Mutating an antibody Fv against a thioredoxin-like fold protein

The target is a thioredoxin-like fold domain-containing protein from the Bacteroidota/Chlorobiota group.

Target sequence: MKIQIELQHFIGCPNSPILIESVKKAIKDLGNITYHEVIVDSNEKAKKLKFRGSPTLLINGEDFENQPEPDNPALACRYYLEGLPTVDQIKSRILEP

Starting Fv, numbered sequentially along each chain: VH: EVTLKESGPALVKPTQTLTLTCTFSGFSLSDEHIAVGWIRQPPGKALEWLANIYGSDSKIYNPSLKNRLTISKDTSKNQVVLTMTNMDPVDTATYYCARWDSYNGEVWGQGTMVTVSS VL: DIQMTQSPSSLSASVGDRVTITCLASEDINNGVAWYQQKPGKAPKLLIYAASYLQSGVPSRFSGSGSGTDYTLTISSLQPEDFATYYCQQQATLLWTFGGGTKVEIK

Predicted starting complex, target first:
Amino acid sequence: MKIQIELQHFIGCPNSPILIESVKKAIKDLGNITYHEVIVDSNEKAKKLKFRGSPTLLINGEDFENQPEPDNPALACRYYLEGLPTVDQIKSRILEP
Amino acid sequence: EVTLKESGPALVKPTQTLTLTCTFSGFSLSDEHIAVGWIRQPPGKALEWLANIYGSDSKIYNPSLKNRLTISKDTSKNQVVLTMTNMDPVDTATYYCARWDSYNGEVWGQGTMVTVSS
Amino acid sequence: DIQMTQSPSSLSASVGDRVTITCLASEDINNGVAWYQQKPGKAPKLLIYAASYLQSGVPSRFSGSGSGTDYTLTISSLQPEDFATYYCQQQATLLWTFGGGTKVEIK
């Protein structure tokens, strides 16, 4: 069915626009995509979402880097050891059955 | 084009409450991906962030000042209002409003100078 | 709060010099740092976001680098119009903080 893509972030996180642009480029010509953004603007929301830090990309509910849900979610920038997901990496993950 | 303009009194007496209005155009604060906030700068000193208000109506305050600050919005008038109680001469500063956007970065107003003195 | 310790507080340099300004964060901020230029009487202007990304319209002589807690703004060849005060800002949390600023004076 439709592939669910969720981008979680807080406004003012400088990595957010970078990843948002990459996701939009990756899905531009793909069908069967539901894309939405979740703004994390309070500690309560971070706890409810078990937020992994800003930005977080979920594809069908799975974290792009397979990071587990944290025990103690915090409103903070997320570390990406290999850098933010690229357009090609995102396309590959979406096209993977 | 996005613009923001700060307005309010140029002079405030100690202990009084400061009310500043940010009037903007080119965006709506009903949009979830938008935040508007306030930053101040005392003459010759560093910038200090004060508060943000979000399209969701969530509000975040600088913890050192939160008992003195109130931020609100009127989306129909394209305005954000900051109230700061118990003003003191150390609060003399230029006050800026600014908009952050998940897609389009940030835009600053020109700033308004507020002097706190007897 | 995440504190941003910026150094130096001021410097003098000649046109053409390479200028380096540093910010130290009190904890890891994971590249959640922006750099601003502010000229007298003006609002701050964003130069660099996410530690190393150049804002549109900013000259390529400006660059940002660093990771973890240590971040640097570099001006590769100082120009007369670069006389200004520079600030770092962490945007790694919802509680934003600025560095103390670096005043760059041209000899």

All structures and binding effects here are computed rather than measured, so read them as predictions.

The first trial puts asparagine in place of light Thr93, a CDR-L3 residue that only grazes target Phe10 and Leu75. In comparison to the starting design, the binder carrying this mutation shows essentially no change in predicted affinity. The asparagine brushes the same residues and target Ala76, probably too lightly for a swap of small polar side chains to matter. The threonine stays.

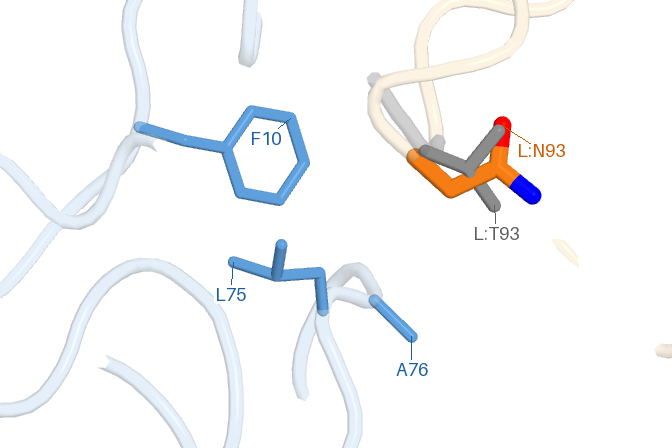
Asparagine in place of light Thr93, with the old side chain gray, the new one orange, and target Phe10, Leu75 and Ala76 blue. Throughout, dashed lines are the polar contacts of just the one model drawn; the description keeps to bonds found in a majority of the models.

The second trial puts valine in place of heavy Ile34, which brushes target Ile11, and aspartate in place of heavy Tyr54, which rests against target Ile11 and Asp41. The variant's predicted grip loosens, and it is set aside. No reliable pose emerges, but aspartate plausibly takes away cover from a hydrophobic side chain while bringing two negative charges together.

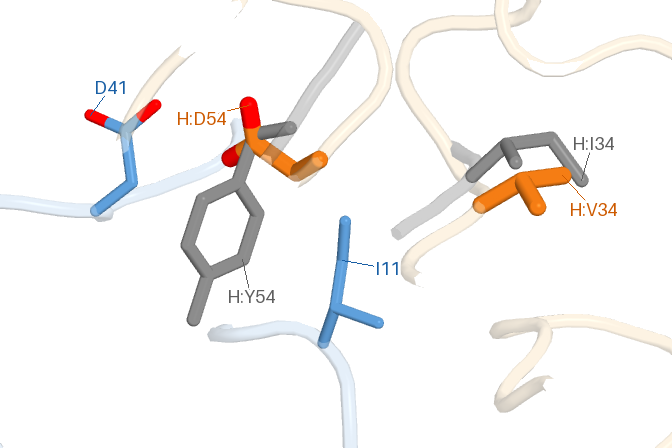
Aspartate in place of heavy Tyr54 and valine in place of heavy Ile34, with target Ile11 and Asp41.

Next, phenylalanine goes in place of both heavy Tyr54 and heavy Tyr103. The former lies on target Ile11 and Asp41, while the latter, in CDR-H3, lies on target Ile20 and Glu37 and hydrogen-bonds to that glutamate. This variant is predicted to bind worse and is dropped. Its pose is uncertain. Only the two hydroxyl groups are removed, so at least one appears useful.

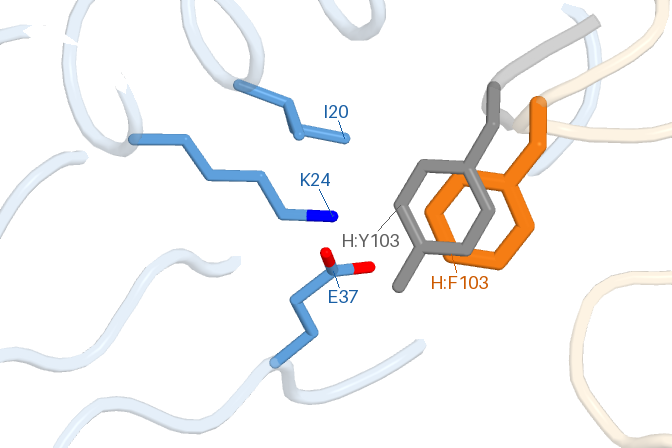
Phenylalanine in place of heavy Tyr103, with target Ile20, Lys24 and Glu37.

In CDR-L3, isoleucine goes in place of light Leu94, which contacts target Phe10, Asp41 and Leu75, and leucine in place of light Trp96, which covers target Gly12. The modelled interaction benefits, and both mutations enter the best design so far. Light Ile94 stays against target Phe10 and Leu75 and adds a backbone-to-backbone hydrogen bond with the latter, while light Leu96 makes no lasting contact. Isoleucine branches close to the backbone and may set the loop up for that bond, though neither mutation is tested alone.

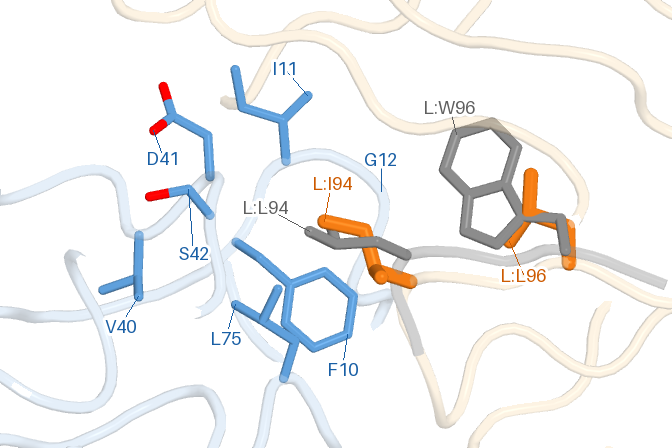
Isoleucine in place of light Leu94 and leucine in place of light Trp96, with target Phe10, Gly12, Asp41 and Leu75.

The fifth trial puts arginine in place of light Tyr53, which leans on target Ile18 from CDR-L2. Compared with the best design so far, predicted affinity is about the same, and the tyrosine stays. Arginine also reaches target Ile18, although light Tyr49 loses touch with it. The hydrocarbon stem of arginine can probably stand in for the ring.

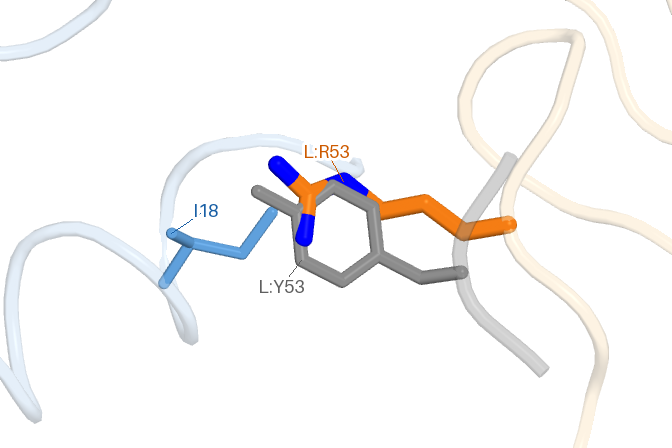
Arginine in place of light Tyr53, with target Ile18.

Glycine now goes in place of heavy Ser58, which hydrogen-bonds to target Asp41, and glutamine in place of heavy Ser102, which skims target His9, Ile11, Pro17 and Ile39. The computed grip loosens, so both serines remain. The glutamine gains packing and a hydrogen bond with target His9, while the glycine holds target Asp41 only through a backbone hydrogen bond. Lost packing or a floppier CDR-H2 may outweigh the gain, or the glutamine may itself fit poorly.

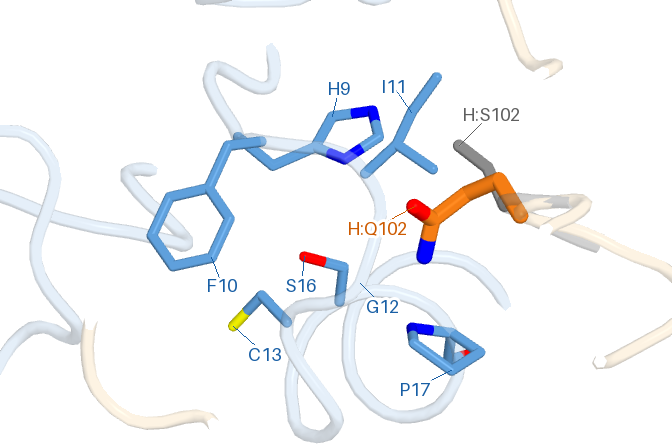
Glutamine in place of heavy Ser102, with target His9, Ile11 and Pro17.

The seventh trial puts tyrosine in place of heavy Glu32, tyrosine in place of heavy Ser56 and tryptophan in place of light Gln91. The glutamate grazes target Ile11 and Ile39, the serine hydrogen-bonds to target Asp41, and the glutamine sits against target Pro14. The variant is predicted to bind far worse and is discarded. There is no dependable pose to inspect, but the bulky rings may crowd the interface.

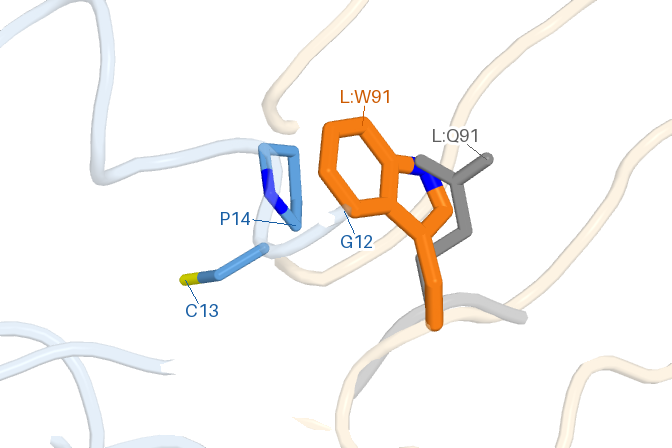
Tryptophan in place of light Gln91, with target Gly12, Cys13 and Pro14.

Next come asparagine in place of heavy Ser56, aspartate in place of light Asn30 and threonine in place of light Ile94. The old residues hydrogen-bond, respectively, to target Asp41 and to the backbones of target Arg78 and Leu75. The predicted interaction suffers badly, and none is kept. With no settled pose, one guess is that threonine is too polar for target Phe10 and Leu75, while the other mutations disturb hydrogen bonds.

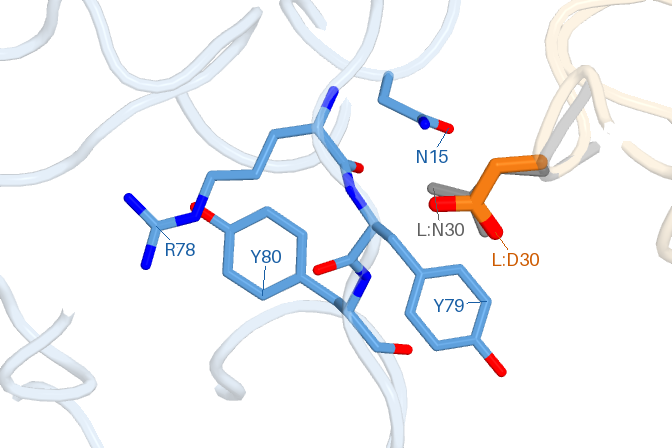
Aspartate in place of light Asn30, laid onto the earlier design's pose, with target Asn15, Arg78 and Tyr79.

The ninth trial puts isoleucine in place of heavy Tyr103, the partner of target Ile20 and Glu37. Relative to the best design so far, the binder shows no real change in predicted affinity, and the tyrosine stays. Isoleucine makes no persistent contact, but heavy His33 now meets target Glu37 and may compensate. The tyrosine's hydrogen bond thus looks dispensable, which hints that the third trial's loss owes more to heavy position 54.

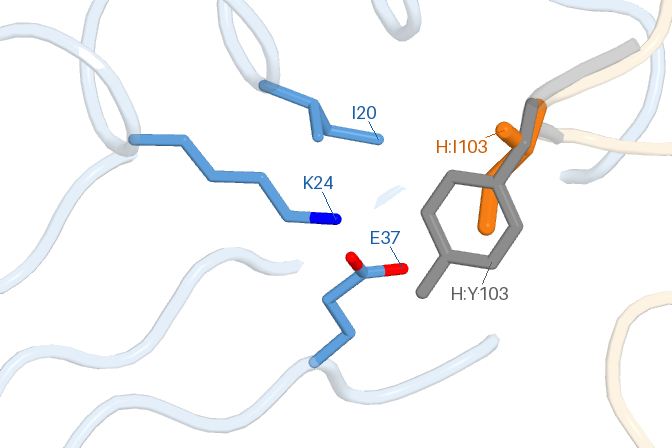
Isoleucine in place of heavy Tyr103, with target Ile20, Lys24 and Glu37.

In CDR-L1, phenylalanine goes in place of light Gly32, which scarcely reaches target Pro14. The predicted grip tightens greatly, and the mutation is carried forward. The ring settles against target Pro14, Cys77 and Arg78, probably filling space that glycine leaves empty, and proline is a favorable partner for an aromatic face. The gain comes even though light Asn30 loses its hydrogen bond and light Tyr49 and Tyr53 let go of target Ile18.

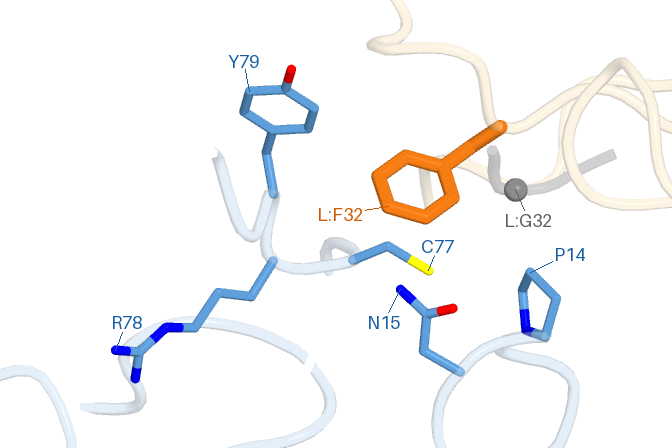
Phenylalanine in place of light Gly32, with target Pro14, Cys77 and Arg78.

The eleventh trial puts arginine in place of heavy Tyr54, whose ring lies on target Ile11 and Asp41. This variant is predicted to bind far worse, so the tyrosine is retained. No trustworthy pose results. Although arginine could in principle pair with the aspartate, the site seems to depend more on how tyrosine fits.

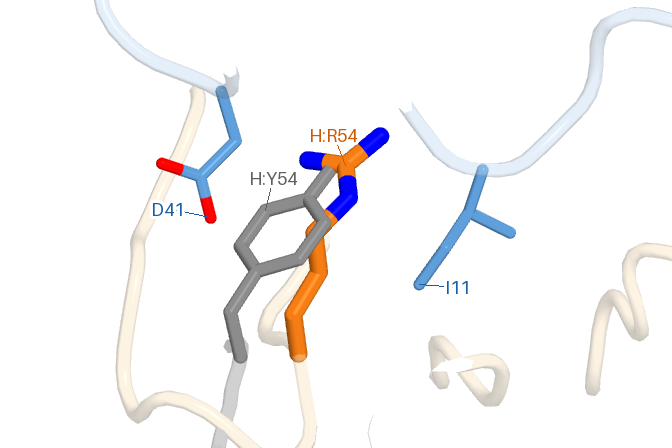
Arginine in place of heavy Tyr54, with target Ile11 and Asp41.

Glutamine then goes in place of light Phe32, which covers target Pro14, Cys77 and Arg78, and valine in place of light Ile94, which meets target Phe10 and Leu75. The modelled interaction suffers, and neither is adopted. Valine preserves the isoleucine's contacts, backbone bond included. Glutamine loses target Arg78 but hydrogen-bonds to target Asn15, and light Asn30 regains its bond. The added hydrogen bonds apparently do not repay the loss of nonpolar surface across the two positions.

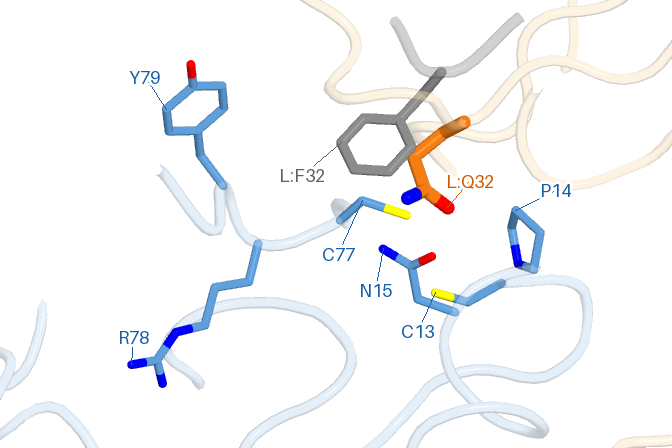
Glutamine in place of light Phe32, with target Pro14, Asn15, Cys77 and Arg78.

The thirteenth trial puts arginine in place of heavy Ser56, isoleucine in place of heavy Ser58 and lysine in place of heavy Ser102. The first two serines hydrogen-bond to target Asp41, and the third sits loosely by target His9 and Pro17. Against the best design so far, the binder shows a large loss of predicted affinity and is set aside. Its pose is unresolved, but the larger side chains may lack room, and isoleucine has no hydroxyl to offer the aspartate.

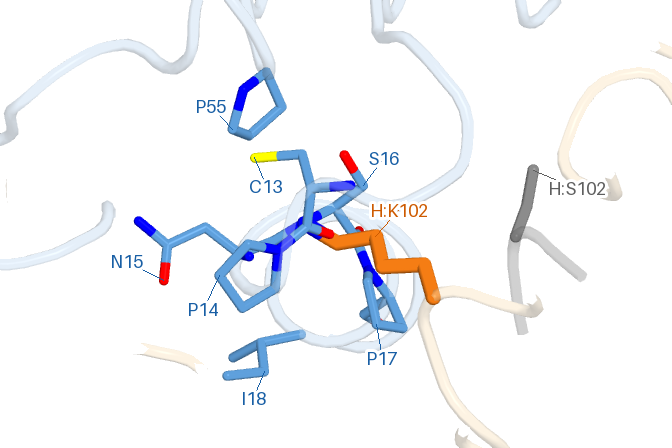
Lysine in place of heavy Ser102, laid onto the earlier design's pose, with target Pro14, Asn15, Pro17 and Ile18.

Next are phenylalanine in place of heavy Ile60, glycine in place of light Asn30 and leucine in place of light Ile94. In that order, the old residues graze target Asp41 and Leu75, rest on target Tyr79, and hold target Phe10 and Leu75. The predicted grip loosens sharply, and all three are dropped. The phenylalanine presses on target Leu75, but the leucine lacks the backbone bond to it, and the glycine hardly reaches target Tyr79. Heavy Ser58 also shifts its bond from the side chain of target Asp41 to the backbone. Any of these changes could contribute.

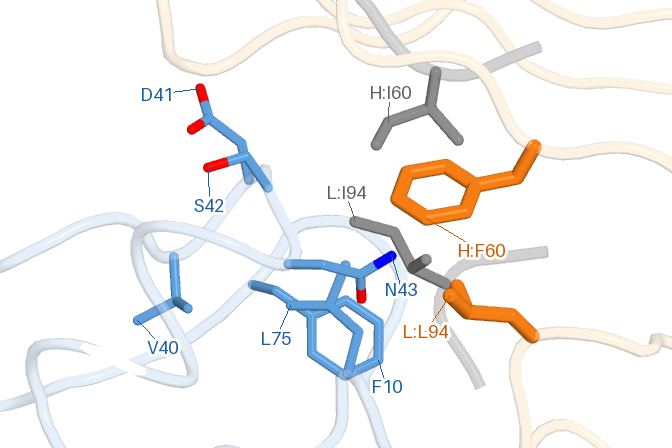
Leucine in place of light Ile94 and phenylalanine in place of heavy Ile60, with target Phe10, Asp41 and Leu75.

The fifteenth trial puts isoleucine in place of heavy His33, histidine in place of heavy Ser58 and methionine in place of light Thr93. Heavy His33 skims target Ile11 and Ile39, the serine bonds to target Asp41, and the threonine brushes target Phe10, Leu75 and Ala76. The variant is expected to bind far worse and is not kept. No clear pose is found, though losing the serine is a reasonable suspect because it alone makes firm contact.

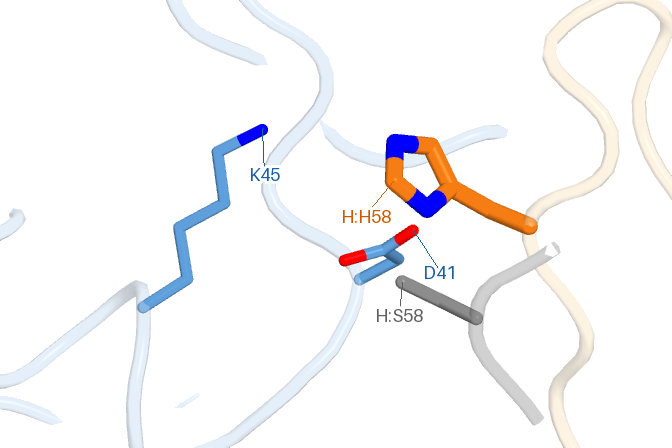
Histidine in place of heavy Ser58, with target Asp41 and Lys45.

Arginine now goes in place of heavy Glu32 and methionine in place of heavy Ser102, where both old residues make only glancing contacts, including with target Ile11 and Ile39. The computed interaction suffers greatly, and the pair is discarded. Arginine reaches target Ile39, and methionine lies against target His9, Pro17 and Ile20. Meanwhile heavy Tyr103 loses target Ile20 and its bond to target Glu37, and light Gln91 leaves target Pro14. The longer side chains may win their contacts by unsettling the wider fit.

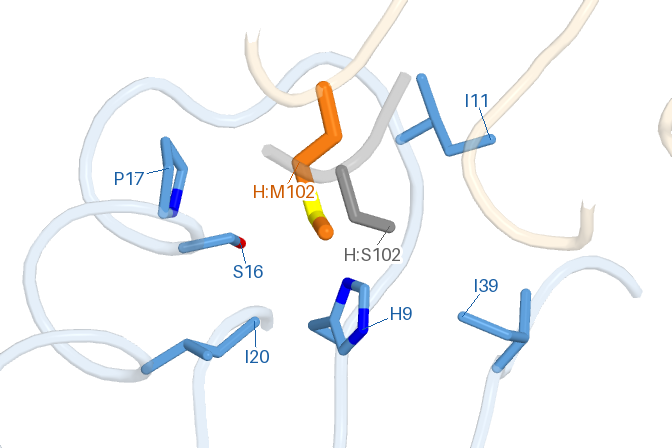
Methionine in place of heavy Ser102, with target His9, Pro17 and Ile20.

The seventeenth trial puts lysine in place of heavy Ser58, a partner of target Asp41, and alanine in place of heavy Ser102, near target His9 and Ile11. In comparison to the best design so far, predicted affinity falls steeply, and the serines stay. The binder cannot be placed with confidence. Lysine is the more drastic change and may be too long to reproduce serine's close hydrogen bond, despite its complementary charge.

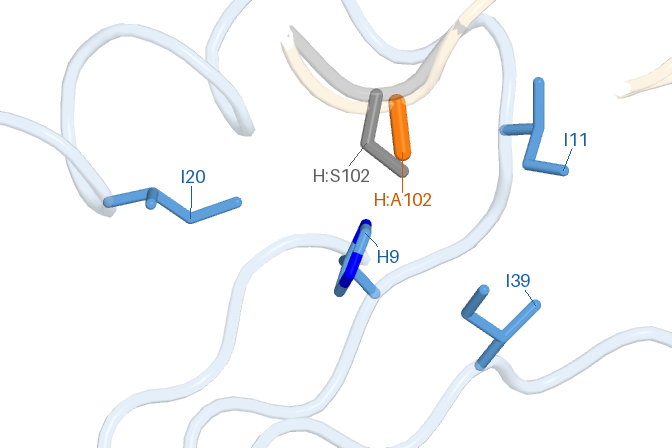
Alanine in place of heavy Ser102, with target His9, Ile11, Ile20 and Ile39.

The next trial puts alanine in place of heavy Gly55, arginine in place of light Tyr53 and phenylalanine in place of light Ala92. The first two positions have no stable target contact at this stage, while light Ala92 shares a backbone hydrogen bond with target Cys77. The predicted grip tightens, and all three are kept. Light Phe92 preserves that bond and adds packing against target Ala76 and Cys77, and light Phe32 now touches target Asn15. Heavy Ala55 makes no lasting contact, and light Arg53 only brushes target Asn15 and Ile18. The new ring is the likeliest contributor, since the arginine alone is neutral in the fifth trial, but no variant isolates the ring.

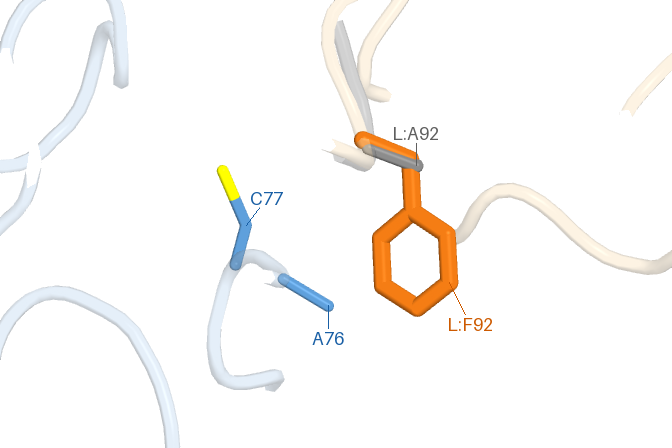
Phenylalanine in place of light Ala92, with target Ala76 and Cys77.

This variant is the best overall. It carries heavy Ala55 and light Phe32, Arg53, Phe92, Ile94 and Leu96, and is predicted to bind far better than the start, with a confidently modelled interface.

Final sequence: VH: EVTLKESGPALVKPTQTLTLTCTFSGFSLSDEHIAVGWIRQPPGKALEWLANIYASDSKIYNPSLKNRLTISKDTSKNQVVLTMTNMDPVDTATYYCARWDSYNGEVWGQGTMVTVSS VL: DIQMTQSPSSLSASVGDRVTITCLASEDINNFVAWYQQKPGKAPKLLIYAASRLQSGVPSRFSGSGSGTDYTLTISSLQPEDFATYYCQQQFTILLTFGGGTKVEIK

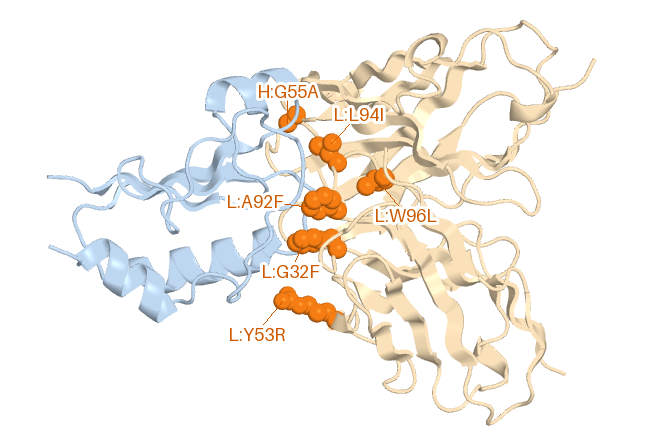
The final complex, with the target pale blue, the binder pale orange and side chains that differ from the start as orange spheres.

Against this target, the predictions favor nonpolar packing from the light chain onto the target's loops. The clearest case is phenylalanine at light position 32, over target Pro14 and Cys77. Phenylalanine at light 92, beside target Ala76 and Cys77, and isoleucine at light 94, against target Phe10 and Leu75, each combine packing with a backbone hydrogen bond, although their support comes from grouped mutations. Light Gln91 on target Pro14 and light Asn30 on target Tyr79 also seem worth keeping.

On the heavy chain, the predictions favor tyrosine at position 54 over target Ile11, and small hydroxyl side chains at 56 and 58 for target Asp41. Light positions 53 and 93 and heavy position 103 tolerate the single mutations tried. The predictions argue against either charge at heavy 54 and, less directly, against larger residues at heavy 56, 58 and 102, even where they offer an extra contact or a complementary charge.